A nanobody against the bacterial toxin RelG

The nanobody covered a patch near the N terminus of RelG, made up of a short strand and the helices that follow it. The patch had a hydrophobic center, with charged and polar side chains around its rim. All structures and outcomes described here were computed, and no affinity was measured.

RelG sequence: MAYKLRFAKSAIKDLTELDPPLVRAILRYLHQHVEMSDNPRVEGKALKGKLAEYWRYRIGDYRVLCVIQDNILTVLVIKAGHRKDIYR

Starting nanobody (VHH) sequence: QVQLQESGGGLVQAGGSLRLSCAASGSSLSNFALTWYRQAPGKQREWVATMIMDGYTAYASSVEGRFTLSRDNAKNTVYLQMNSLKPEDTAVYYCNLKRSGGDYWGQGTQVTVSS

Predicted complex (target, then binder):
Amino acid sequence: MAYKLRFAKSAIKDLTELDPPLVRAILRYLHQHVEMSDNPRVEGKALKGKLAEYWRYRIGDYRVLCVIQDNILTVLVIKAGHRKDIYR
Amino acid sequence: QVQLQESGGGLVQAGGSLRLSCAASGSSLSNFALTWYRQAPGKQREWVATMIMDGYTAYASSVEGRFTLSRDNAKNTVYLQMNSLKPEDTAVYYCNLKRSGGDYWGQGTQVTVSS
């Protein structure tokens, strides 16, 4: 069963600050691994510590933090940004 | 020069519907984020909904399920369909186009929902 891809306000803000070609690359990746897949956890990894609720995808030097909501089959994107900035 | 023109506002009774339009000139909407904000008198501007490229959308929790974004690329226009309107939706609605190096606003369109 495929998951739906949803975006929080914070993720929208992050994406509008990136160059459009990069945003397209991130969105294509998420489409492929969330909306076109029956398992959103094939790629990425769970984070630890105070970020333990988050799943992280990697697209080049960029990272996308999500909450995977299995009960409603949804991947909610919370943050997107360069690996140097994403955890701050 | 990018210009945005809102239209479609008006007076409607609670439970009614309106469709707002944001027409852009000077740039294609398909490559940028278009956001609707609203501002009631005496309140801070509030985010309502955003459409980003490839048609992905996000909505404020107060409007989700009632408001729907759509886009007509041939007319370079984004629409906000507002259903089940409430007096709390009364505000001036603004469209905003954000891109690197630029932040563009329309003049706003008034929406008034009477009880």

Numbering runs sequentially along each chain, not by an antibody scheme. In the starting model, the binder's CDR2 made most of the contacts: Thr50, Ile52, Tyr56 and Ala58 between them covered RelG's Leu5, Phe7, Ile12 and Leu27, while Met53 lay along a helix. At the rim, binder Asn31 hydrogen-bonded to target Arg24, and binder Ala33 and Lys98 touched target Thr16. From the framework, Trp47 rested against target Lys9 and Glu64 formed a salt bridge with target Arg6. Each mutant was made from, and compared with, the best design so far, called the reference.

Mutant 1. N31Y+Y56W reduced predicted binding. Binder Asn31 had hydrogen-bonded to target Arg24, while Tyr56 had lain against target Leu5, Phe7, Leu27 and Glu35, with a hydrogen bond to the last. The mutant could not be placed reliably on RelG. Both swaps added bulk and replaced a hydrogen-bonding group, so either could have been responsible.

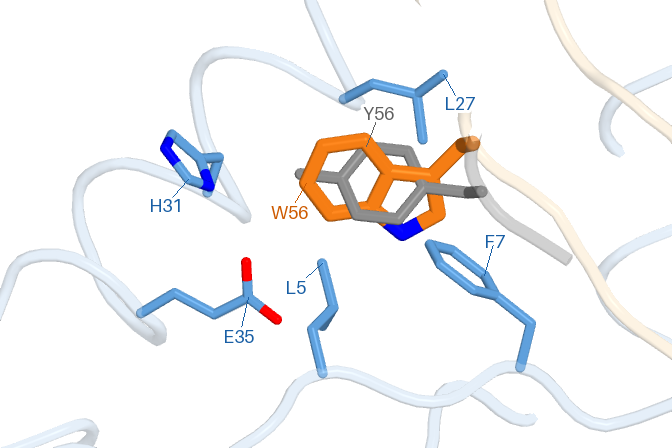
Y56W beside target Leu5, Phe7, Leu27, His31 and Glu35, with the old side chain in gray, the new one in orange and target residues in blue. Here and below, any dashes link polar atoms that lie close in one sampled model; the text counts only contacts that most of the models share.

Mutant 2. A58L, in CDR2, greatly reduced predicted binding. The alanine's methyl group had sat against target Phe7 and Ile12, and with leucine no dependable complex emerged. Leucine is chemically suited to such nonpolar neighbors, so the likelier problem was a lack of room.

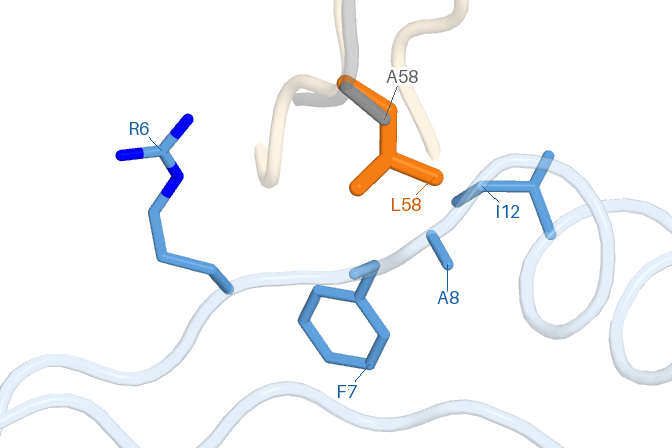
A58L, with the mutant laid onto the earlier design's pose, near target Arg6, Phe7, Ala8 and Ile12.

Mutant 3. With Y56K, predicted binding was reduced. A lysine could in principle pair with target Glu35, but the model gave no trustworthy arrangement to support that. Its thin, charged side chain was probably a poor substitute for a ring spread across target Leu5, Phe7 and Leu27.

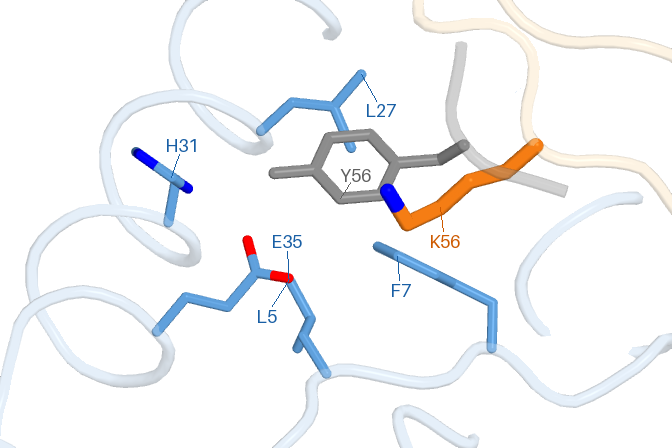
Y56K among target Leu5, Phe7, Leu27, His31 and Glu35.

Mutant 4. Y56D+D103N reduced predicted binding sharply. Binder Asp103, in CDR3, had made no consistent contact with RelG, whereas Tyr56 had been central, and the mutant's placement was uncertain. A short carboxylate facing hydrophobic residues and target Glu35 was a plausible cause, although the swaps were not separated.

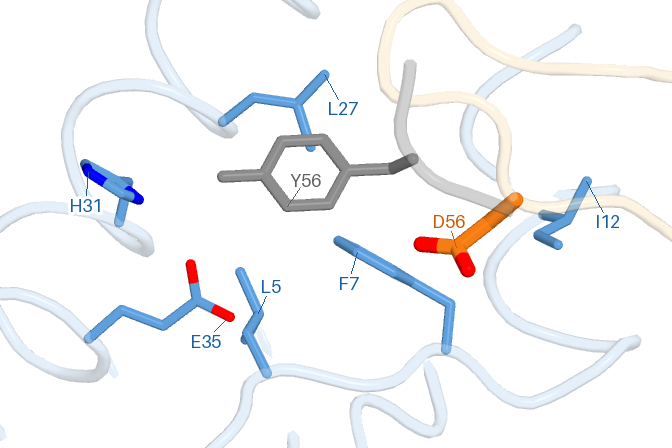
Y56D with target Leu5, Phe7, Ile12, Leu27, His31 and Glu35.

Mutant 5. Predicted binding was reduced by M53L, in CDR2. Methionine had lain across target Pro20, Val23 and Arg24. Leucine kept the latter two but exchanged Pro20 for Leu27, and elsewhere the salt bridge from binder Glu64 to target Arg6 disappeared. The longer, unbranched methionine may have followed the helix surface more closely.

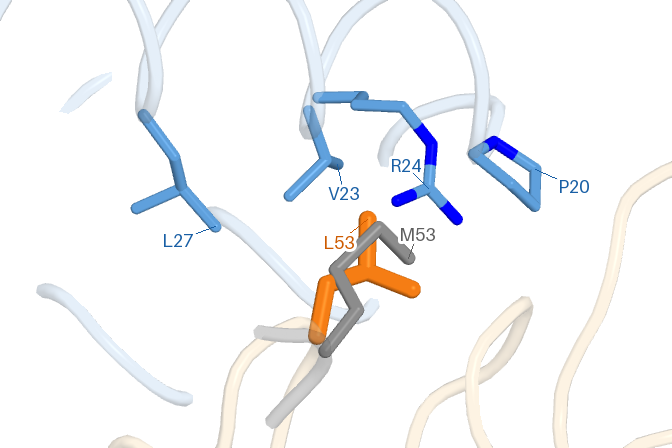
M53L against target Pro20, Val23, Arg24 and Leu27.

Mutant 6. The pair N31D+M53S reduced predicted binding. Aspartate in CDR1 offered a charge complementary to target Arg24, the partner of the old asparagine, but no reliable binding mode was found. Serine was probably too short and polar to replace methionine's contact with the helix, though the cost of each swap remained unknown.

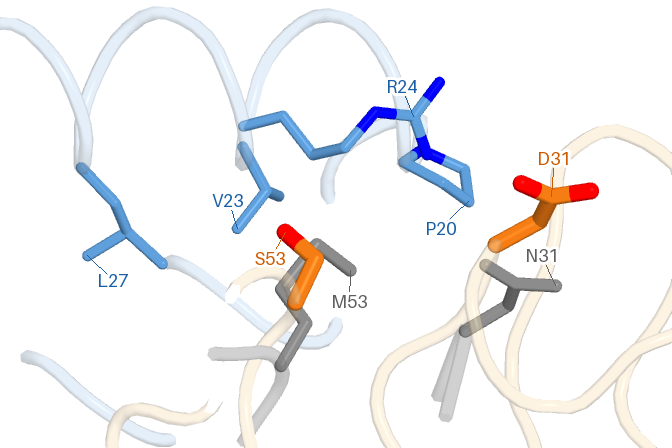
N31D+M53S near target Pro20, Val23, Arg24 and Leu27.

Mutant 7. For Y56F+S100T, predicted binding was reduced. Phenylalanine kept the ring but lacked the hydroxyl for bonding to target Glu35. Threonine added a branch in CDR3, where Ser100 had only grazed target Asp19. The complex was too uncertain to interpret, and the loss could have come from the hydroxyl, the branch or both.

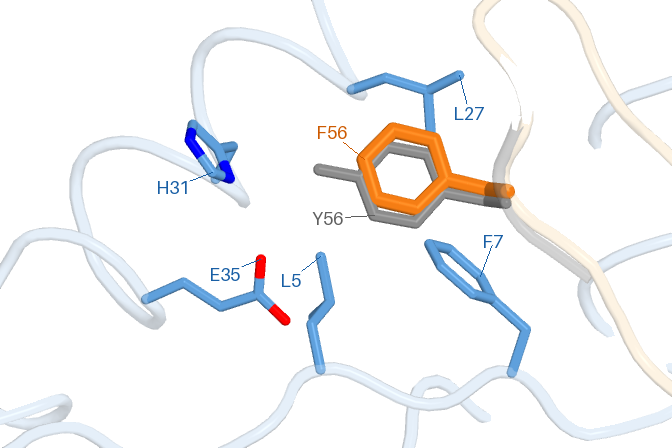
Y56F beside target Leu5, Phe7, Leu27, His31 and Glu35.

Mutant 8. T50V+A58Y, both in CDR2, strongly reduced predicted binding. Both original residues had touched target Ile12, and Ala58 had also met target Phe7. The mutant had no well-defined position on RelG. Valine is close to threonine in size, so crowding by tyrosine seemed the likelier cause, consistent with A58L, but an effect of T50V could not be excluded.

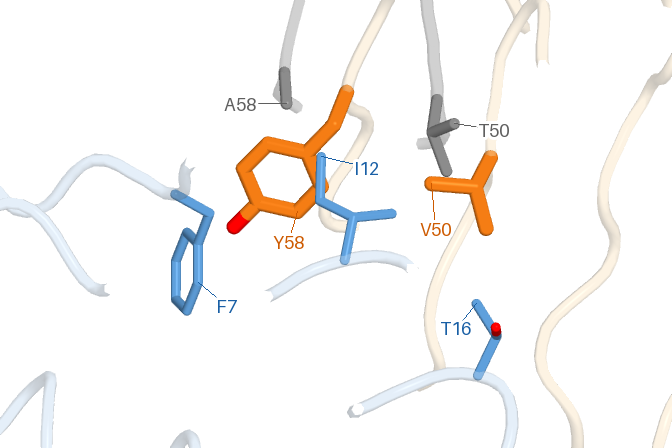
T50V+A58Y with target Phe7, Ile12 and Thr16.

Mutant 9. R99N, in CDR3, improved predicted binding. Arginine had made no lasting contact with RelG, whereas asparagine settled against target Pro20. Next door, binder Ser100 gained contact with target Leu18, while binder Ala33 lost its contact with target Thr16. The smaller, neutral side chain may have let CDR3 sit closer to the loop between the target's helices. This mutant replaced the starting design as the reference.

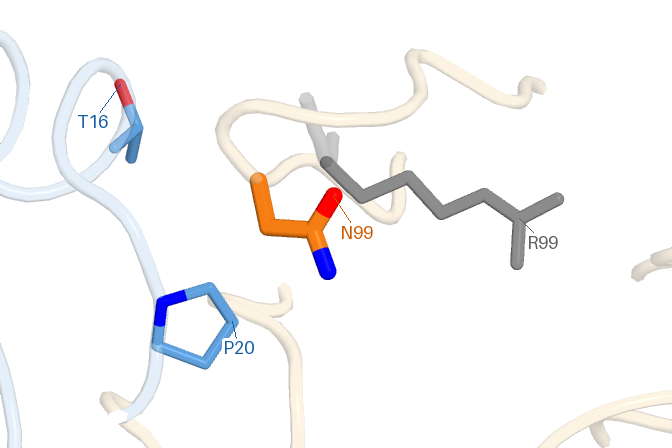
R99N near target Thr16 and Pro20.

Mutant 10. Predicted binding was greatly reduced by Y56V. In the new reference, Tyr56 still covered target Leu5, Phe7 and Leu27, and it hydrogen-bonded to target His31 as well as Glu35. Valine yielded no credible complex. Hydrophobicity alone appeared insufficient without tyrosine's reach and polar tip.

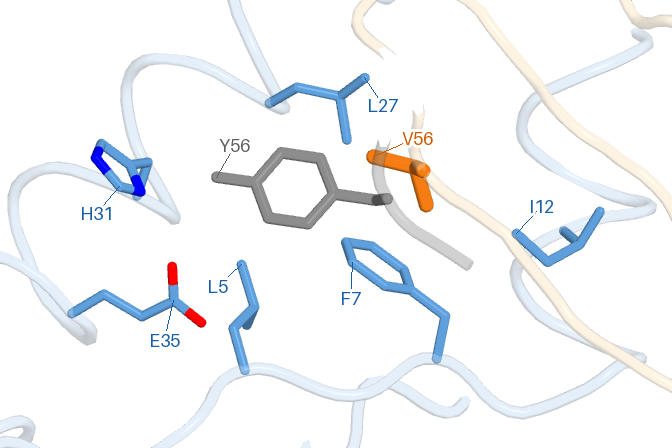
Y56V among target Leu5, Phe7, Ile12, Leu27, His31 and Glu35.

Mutant 11. K98L, in CDR3, left predicted binding much reduced. Lysine had rested against target Thr16, and the leucine mutant could not be positioned with any certainty. That modest contact did not explain so large an effect.

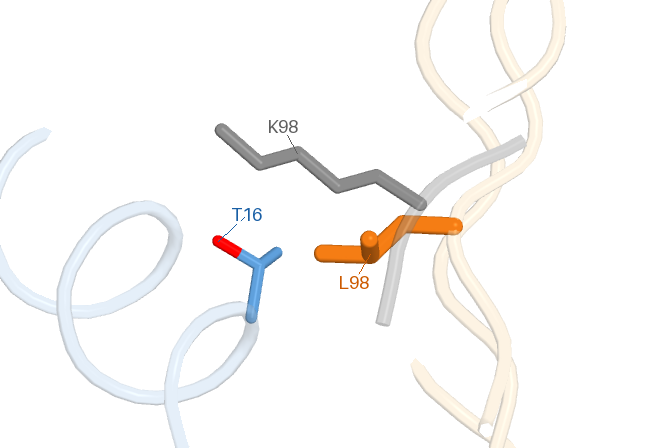
K98L, with the mutant laid onto the earlier design's pose, beside target Thr16.

Mutant 12. With G55E+S100K, predicted binding was improved. Binder Ser100 had touched target Leu18 and Asp19, hydrogen-bonding to the latter, and its backbone had bonded to that of target Thr16. Lysine kept the backbone bond and the packing, extended to target Glu17, and formed a salt bridge with Asp19. In CDR2, Glu55 only brushed target Leu27, where glycine had made no regular contact. Binder Asn31 also gained target Pro20, and binder Ala58 lost target Ile12. A long, positive side chain seemed well matched to this acidic stretch, but this mutant alone could not divide the credit. Both swaps joined R99N in the reference.

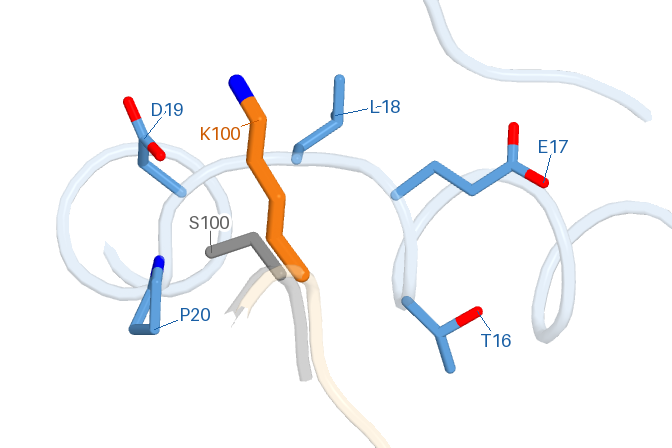
S100K alongside target Thr16, Glu17, Leu18, Asp19 and Pro20.

Mutant 13. K100S, which restored serine while keeping Glu55, reduced predicted binding steeply. The serine held no stable contact with RelG, so both the salt bridge to target Asp19 and the backbone bond to target Thr16 were gone. The binder shifted: its Phe32 met target Val23, while its Asn31, Ile52 and Tyr56 lost their packing against target Pro20, Phe7 and Glu35, respectively. This singled out Lys100 as important in this background, probably as an anchor for CDR3.

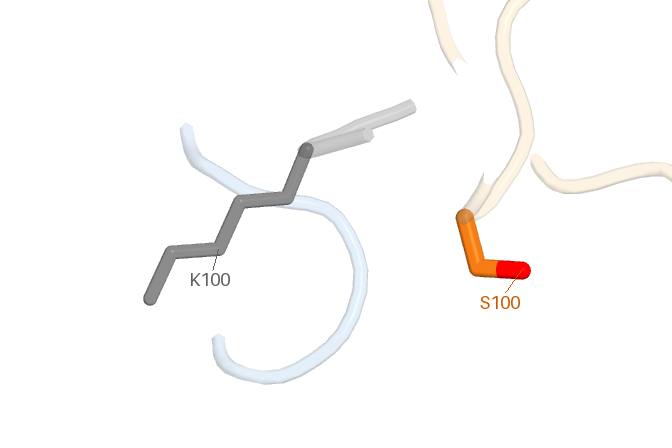
K100S, with the old binder laid onto the new pose and no target residue close enough to be drawn.

Mutant 14. S30N, in CDR1, left predicted binding essentially unchanged. Serine and asparagine alike only skimmed target Arg24, so exchanging small polar residues at this edge apparently mattered little. The swap was not carried forward.

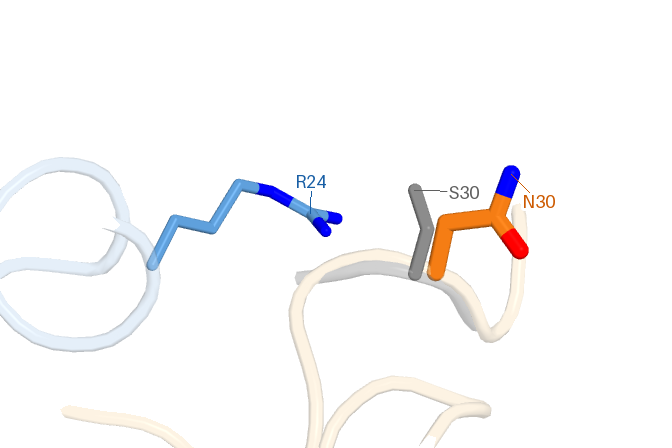
S30N near target Arg24.

Mutant 15. Predicted binding was heavily reduced with I52R+K98N. Binder Ile52 had nestled against target Phe7 and Ile12, and Lys98 against target Thr16. The mutant was modelled in a different pose, with Arg52 touching target Val42 and hydrogen-bonding to the backbone of target Gly44, and Asn98 touching target Asn39. A charge in the hydrophobic center may have disfavored the original site, but replacing Lys98 had already proved costly on its own, so neither swap could take all the blame.

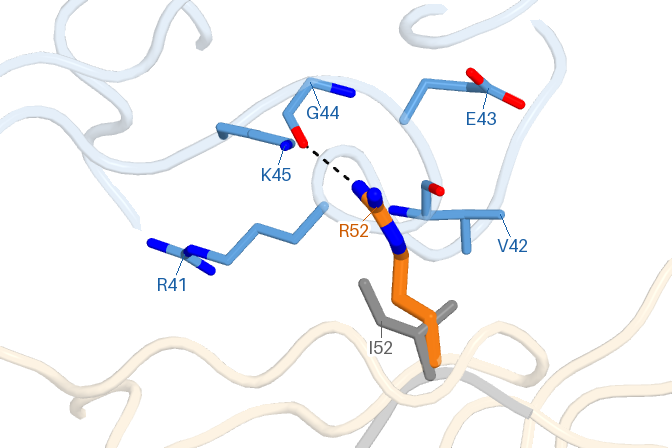
I52R, with the old binder laid onto the new pose, near target Arg41, Val42, Glu43, Gly44 and Lys45.

Mutant 16. K100T greatly reduced predicted binding. Threonine lost lysine's hold on target Thr16 through Asp19 and made only a glancing contact with target Pro20. The binder shifted, and its Asn31, Ile52 and Tyr56 lost the same packing as with K100S. New contacts from binder Phe32 to target Pro20 and Val23, and from binder Ala58 to target Ile12, did not compensate. A short hydroxyl side chain again seemed unable to stand in for lysine's length and charge.

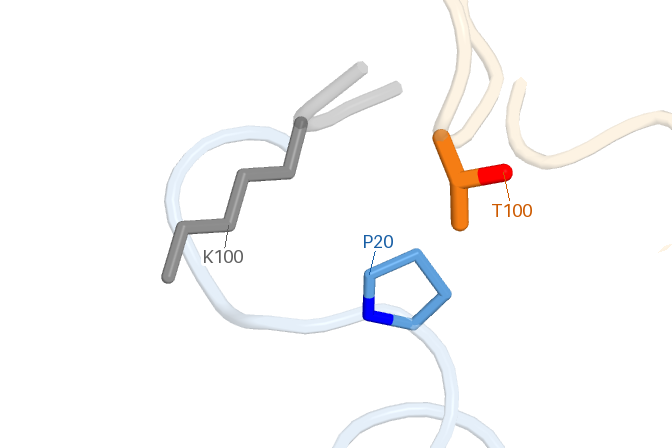
K100T, with the old binder laid onto the new pose, beside target Pro20.

Mutant 17. With Y56I, predicted binding was sharply reduced. Isoleucine still touched target Phe7 and Leu27, but it no longer reached Leu5 or Glu35, and the hydrogen bond was lost. Binder Ala33 and Ala58 regained target Thr16 and Ile12, respectively, while binder Asn31 and Ile52 lost target Pro20 and Phe7. An aliphatic side chain appeared to fill only part of the site that tyrosine had occupied.

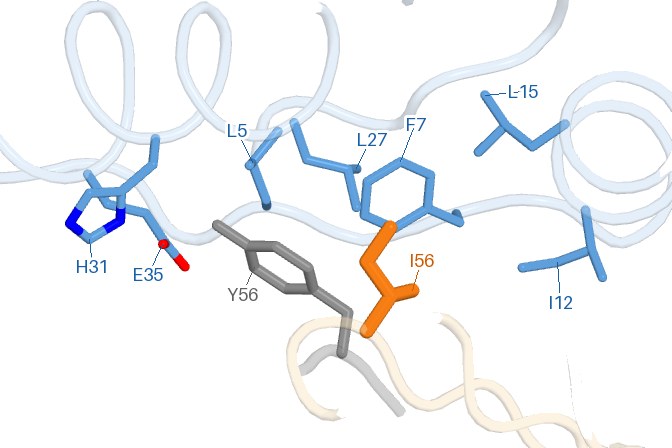
Y56I among target Leu5, Phe7, Ile12, Leu15, Leu27, His31 and Glu35.

The best design overall was mutant 12, carrying G55E+R99N+S100K. Its predicted binding was greatly improved over the start, and its interface was modelled with confidence.

Final nanobody sequence: QVQLQESGGGLVQAGGSLRLSCAASGSSLSNFALTWYRQAPGKQREWVATMIMDEYTAYASSVEGRFTLSRDNAKNTVYLQMNSLKPEDTAVYYCNLKNKGGDYWGQGTQVTVSS

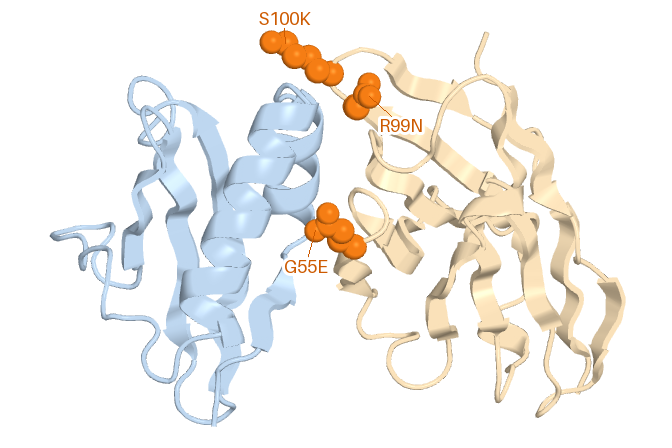
The whole final complex, with RelG in pale blue, the nanobody in pale orange and the side chains changed by G55E+R99N+S100K as orange spheres.

The predictions favored a binder whose CDR2 fitted closely over RelG's hydrophobic center. That meant tyrosine at position 56, with its ring on target Leu5, Phe7 and Leu27 and a hydrogen bond to Glu35; every mutant that replaced it fared worse. Around it, they favored Thr50 and the nonpolar Ile52 against target Ile12, a small alanine at 58, and a flexible methionine at 53 along target Pro20, Val23 and Arg24.

In CDR3 they favored keeping Lys98 beside target Thr16, asparagine over arginine at 99, and a long, positive lysine at 100 to reach target Glu17 and pair with Asp19. Binder Asn31, Trp47 and Glu64 completed the rim against target Arg24, Lys9 and Arg6, respectively, though none was tested alone. Position 30 tolerated another small polar residue, and any separate benefit of Glu55 was not established. The changes to avoid, by these predictions, were replacing Tyr56 or Lys98, adding bulk at 58, shortening the side chain at 53 or 100 and, less certainly, putting a charge at 52.